# A minibinder against a bacterial four helix bundle protein

A lone tyrosine stands among the leucines, phenylalanines and charged side chains of the binding site on this bacterial four helix bundle protein.

Target sequence: MSEKENNRENNQKKFDLQDRLIDYAVRIIKVAEQLPETKAGKHISSQILKSGTSPAPNYGEAQSAESRADFIHKLKIALKELRETEVWLKIIVKAKLIQPSSKLSPLLKETDELISILFKSIDTAKKKNER

Starting binder, 65 residues: NKTEKLELAFDPVFIQVYSGASFEEAFEIVWANKKKRGDDSYTEEDLRAIVKDVENDPDIKKHLQ

All structures here are computed, and every change in binding is a prediction rather than a measurement. Each variant is built on the reference, the best design so far, and compared with it. Mutations are always in the binder. Initially, its first helix runs past that tyrosine, the target's Y59, while helices 2 and 4 add flanking contacts.

## Helix 2 and the middle of helix 1

E25K with N33Y underperforms the reference heavily in silico. In helix 2, E25 rests against the target's Q12 and N33 hydrogen-bonds to its Q63. The variant has no reliable pose, so the charge reversal and the added bulk cannot be judged separately.

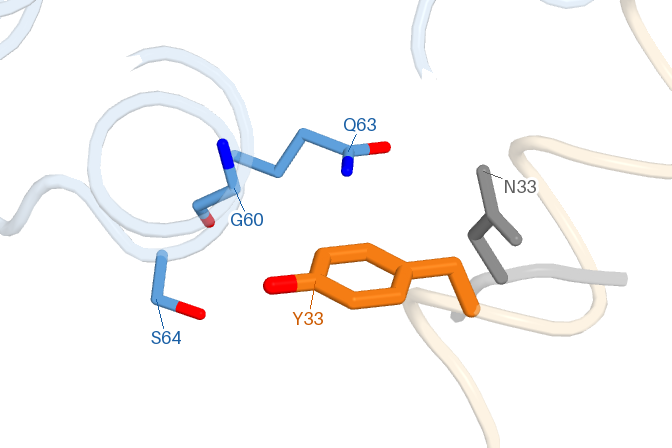
N33Y overlaid on the earlier pose near target G60, Q63 and S64, with the old side chain gray, the new one orange and target residues blue. Only one of the repeated predictions is pictured each time, with dashes for its possible hydrogen bonds; the description keeps to bonds found in a majority of the models.

F14D with E28D also underperforms by a wide margin, and no dependable pose emerges. The binder's F14 covers the target's S121, T124 and A125, whereas E28 only grazes its Q12. Replacing a packed ring with a small charged group is the likelier cause, though the pair does not prove it.

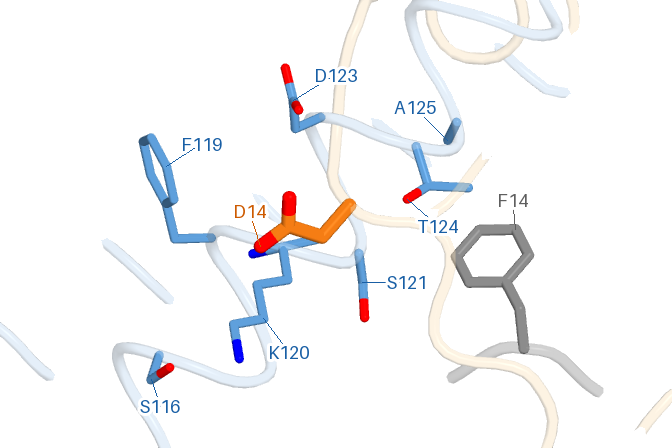
F14D overlaid on the earlier pose near target S121, T124 and A125.

Q16R performs about level with the reference and is not kept. The glutamine hydrogen-bonds to the target's Y59 and L17 backbone; arginine instead forms a salt bridge with the target's D16 and a hydrogen bond to its Q63. The pose shifts and the binder's S19 and D59 lose hydrogen bonds, so gains and losses may cancel.

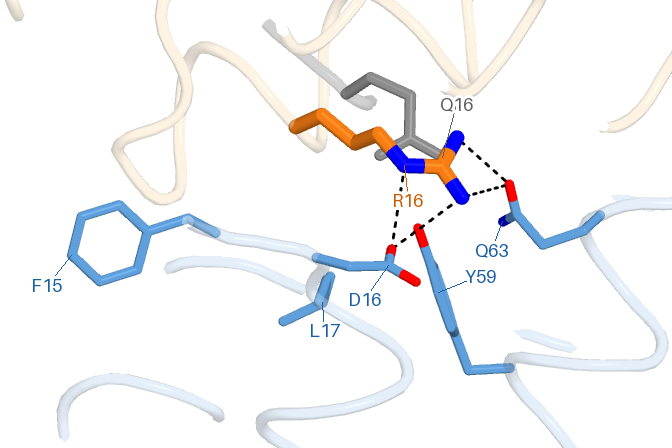
Q16R among target D16, L17, Y59 and Q63.

## The first loop and the face of helix 1

G20I alone underperforms severely, leaving the pose uncertain. This loop glycine scarcely meets the target's F15, so lost contacts explain little. The turn may need backbone angles that glycine adopts easily and a branched residue resists.

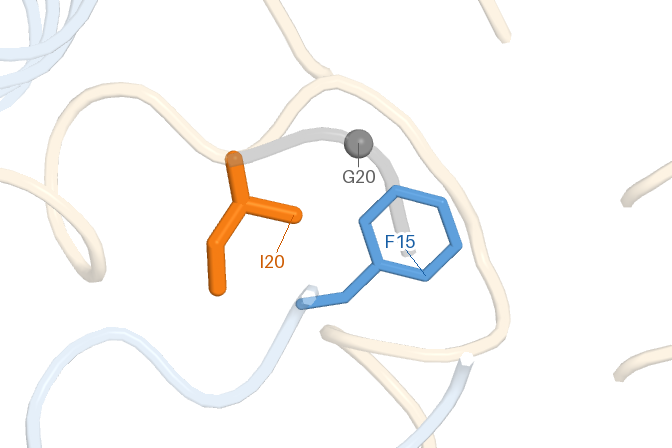
G20I overlaid on the earlier pose beside target F15.

F10G with I15L substantially underperforms and cannot be placed with confidence. The binder's F10 lies against the target's K128, and I15 nestles among its L17, Y59, L75 and S121. Glycine removes a ring and tends to weaken helices, while leucine reshapes a central contact; either could contribute.

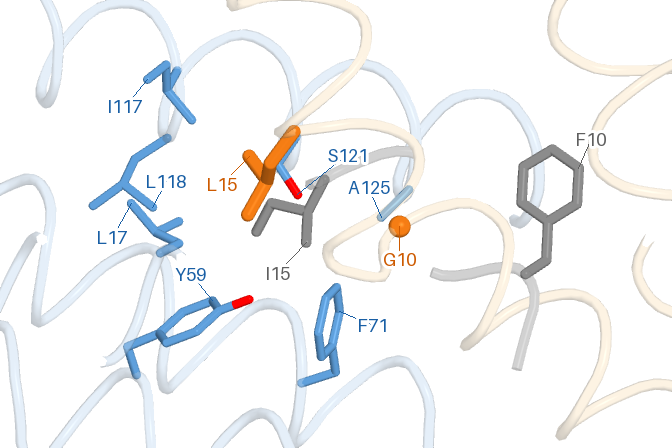
I15L and F10G, with target L17, Y59, F71 and S121.

The F10Y and S19L variant underperforms by a large amount. Tyrosine keeps the contact with the target's K128 and adds its T124. Leucine trades the serine's hydrogen bonds to the target's F15 backbone and R20 for packing against its F15, L17 and I117. The pose moves and the binder's F14 and I15 lose some packing, suggesting that the extra bulk unseats the helix.

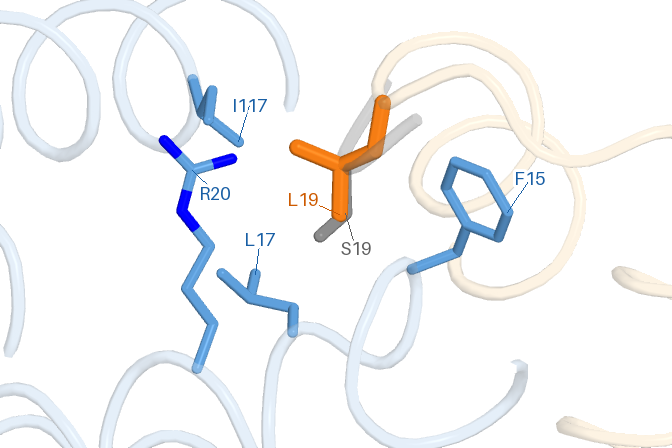
S19L against target F15, L17, R20 and I117.

## Helix 1 and helix 4

F14Y with D59Y outperforms the reference in silico and replaces it. The new Y14 packs against the target's T124 and K128, leaving its S121 and A125. In helix 4, the binder's D59 has a salt bridge to the target's K127 and a hydrogen bond to its T124, but sits near the like charge of its D123. Tyrosine gives up those bonds, packs on T124 and K127, and hydrogen-bonds to D123.

Elsewhere, the binder's E7 gains salt bridges to the target's R68 and K128, while its S19 loses two hydrogen bonds. Relief of repulsion may help, but neither mutation can be credited alone.

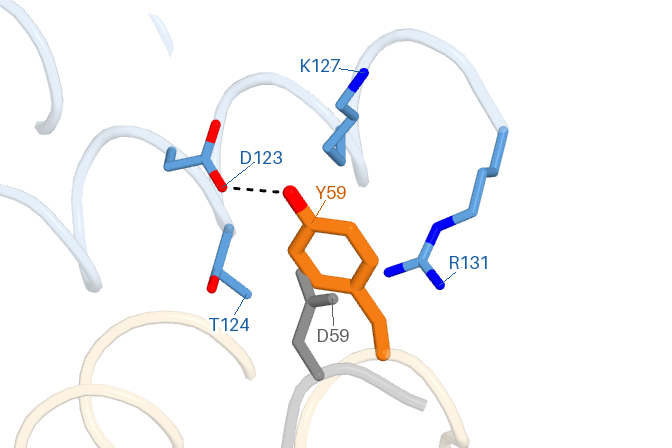
D59Y beside target D123, T124 and K127.

## Both ends of helix 1

S19D with A21T underperforms sharply, with no trustworthy pose. The binder's S19 makes a backbone hydrogen bond to the target's R20, and the loop residue A21 touches its F15. A charge near hydrophobic surface or a branch in the loop could be responsible.

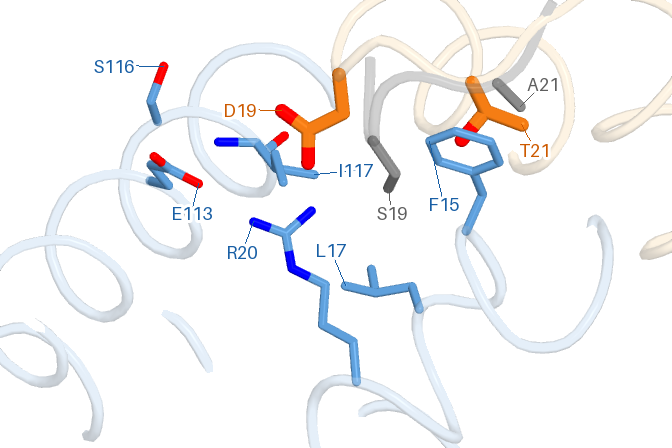
S19D and A21T overlaid on the earlier pose near target F15, L17, R20 and I117.

A large underperformance also follows E7I with A21L. Isoleucine only brushes the target's R68 and cannot keep the glutamate's salt bridges to R68 and K128. Leucine still meets the target's F15, but the binder's Q16 and E25 lose their contacts with that residue. Both lost charge pairing and loop crowding are plausible.

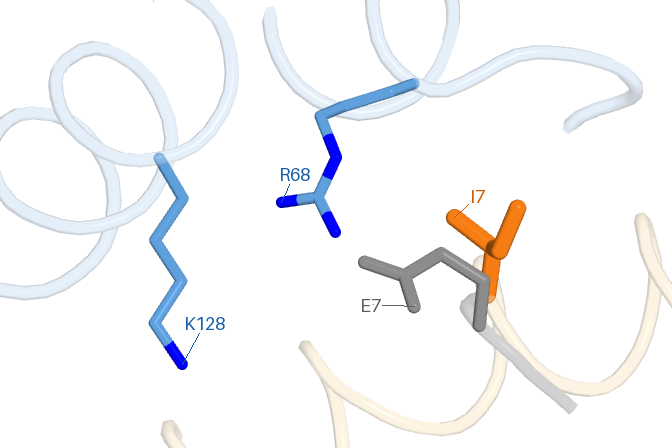
E7I near target R68 and K128.

A21M by itself underperforms by a wide margin. Methionine retains the contact with the target's F15 and reaches its D16, yet the distant binder E7 loses both salt bridges. Every enlargement of alanine here accompanies a large drop, suggesting that extra bulk in the loop disturbs how the helix sits.

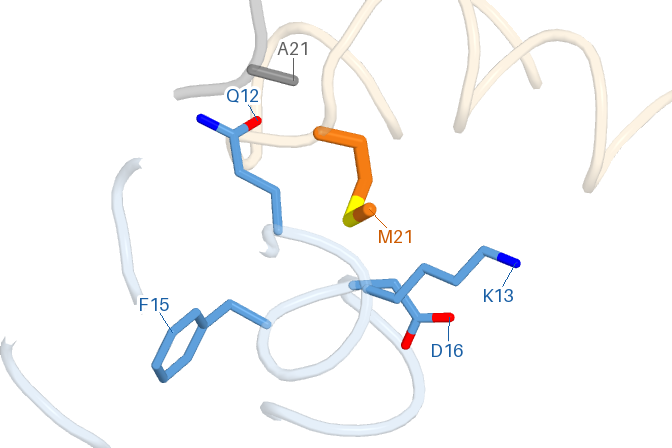
A21M beside target F15 and D16.

## The center of helix 1 and its neighbors

P12R outperforms the reference and is carried forward. The proline has no persistent target contact, whereas arginine hydrogen-bonds to the backbone of the target's A62, Q63 and A65 and packs against its F71. Its several donors probably suit the carbonyls exposed where that target helix ends, and removing proline may also steady the binder's helix. The binder's Y14 gains a hydrogen bond to the target's T124, although E7 loses its salt bridge to the target's K128.

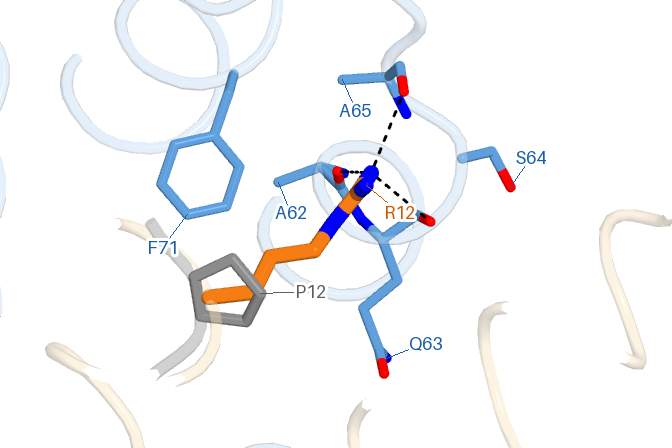
P12R with target A62, Q63, A65 and F71.

I15Y with G20I badly underperforms and yields no convincing pose. The binder's I15 now fits among the target's L17, Y59, L75, I117 and S121, where tyrosine may be too large. However, G20I causes a comparable drop alone in the earlier design, so this says little about tyrosine.

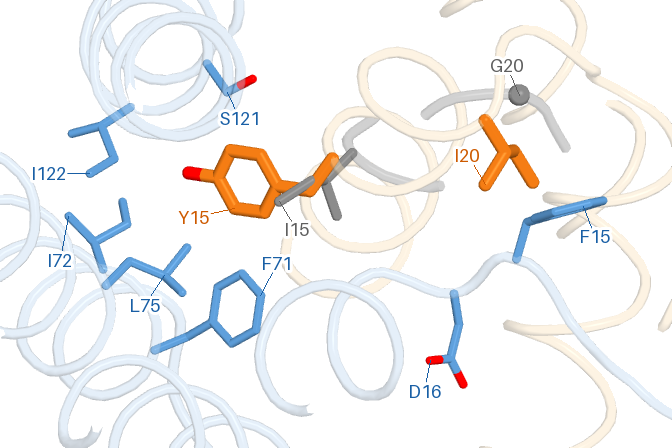
I15Y and G20I, with target F15, F71, L75 and S121.

E7L with F10V underperforms, though less drastically. Leucine packs against the target's R68 without the glutamate's salt bridge or backbone hydrogen bond, and valine loses the phenylalanine's contact with the target's K128. The binder's E4 picks up a backbone bond to R68, apparently too little to compensate.

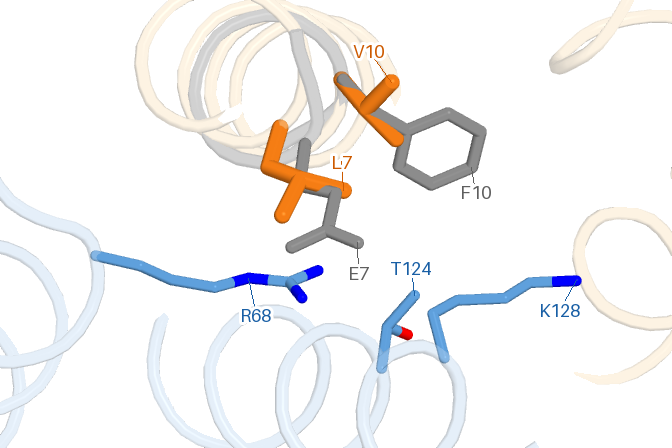
E7L and F10V near target R68, T124 and K128.

The combination of R12K and I15L underperforms the reference. Lysine keeps the bonds to the target's Q63 and A65 backbone but misses its A62. Leucine gains the target's F71 and loses its I117. Although charge and hydrophobicity are conserved, shape seems to matter at one or both positions.

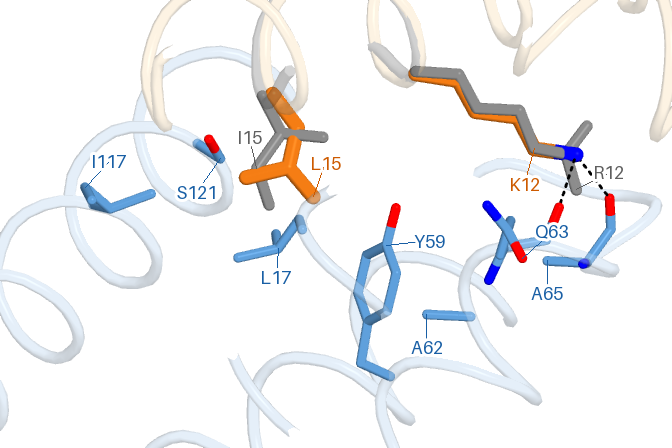
I15L and R12K among target L17, Y59, A62, Q63, A65 and I117.

## Helix 4 and the edges of helix 1

Y14W with Y59D outperforms the reference in silico and takes its place. Tryptophan loses the hydrogen bond to the target's T124 but spreads across its K120, S121 and T124. The binder's Y59 by now only packs against the target's K120, and the restored aspartate adds a salt bridge there. Broader packing and charge pairing may both help, and the aspartate is evidently not a liability in every setting.

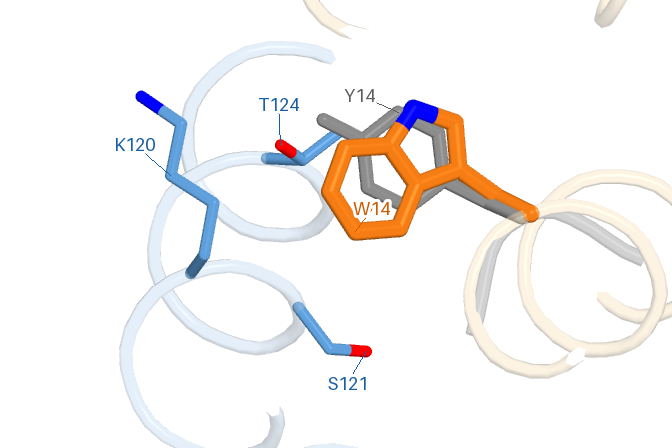
Y14W against target K120, S121 and T124.

K5Q neither outperforms nor underperforms appreciably, so lysine stays. Both side chains barely reach the target's E66, consistent with a peripheral position.

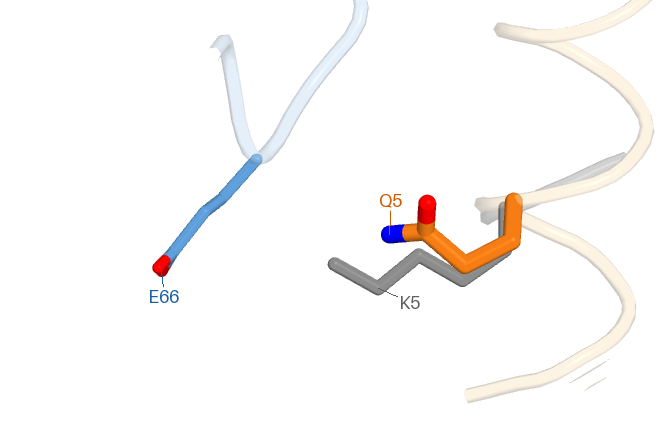
K5Q near target E66.

## The whole interface

The best design is the one produced by Y14W with Y59D. It outperforms the start by a large margin in silico, with a confidently predicted interface, and differs from it only by P12R and F14W.

Final binder: NKTEKLELAFDRVWIQVYSGASFEEAFEIVWANKKKRGDDSYTEEDLRAIVKDVENDPDIKKHLQ

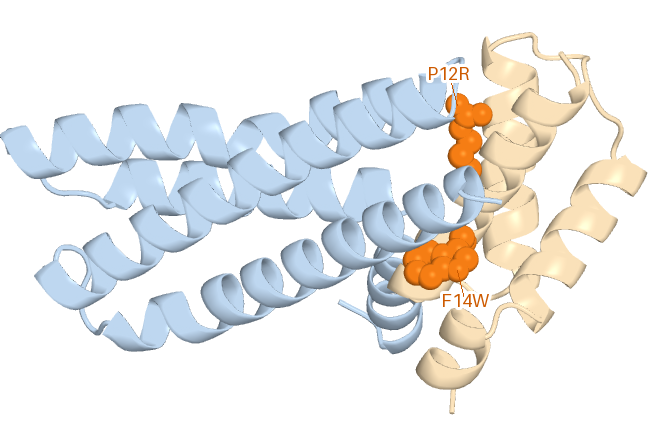
The final complex, with the target pale blue, the binder pale orange and side chains that differ from the start as orange spheres.

The predictions favor an interface carried by helix 1. Binder position 12 suits an arginine that bonds to the target's backbone at A62, Q63 and A65, and position 14 suits a broad aromatic ring over the target's K120, S121 and T124. Isoleucine at 15 fills the patch beside the target's L17, Y59 and L75, with the binder's Q16 bonding alongside and its F10 resting on the target's K128.

Acidic residues complement the basic rim: binder D11, D57 and D59 pair with target R68, K128 and K120, respectively, and binder E7 also lies against R68. The predictions most clearly disfavor enlarging the binder's G20 or A21. On the weaker evidence of paired mutations, they also argue against replacing its S19 or I15, making position 7 hydrophobic, or removing the rings at 10 and 14.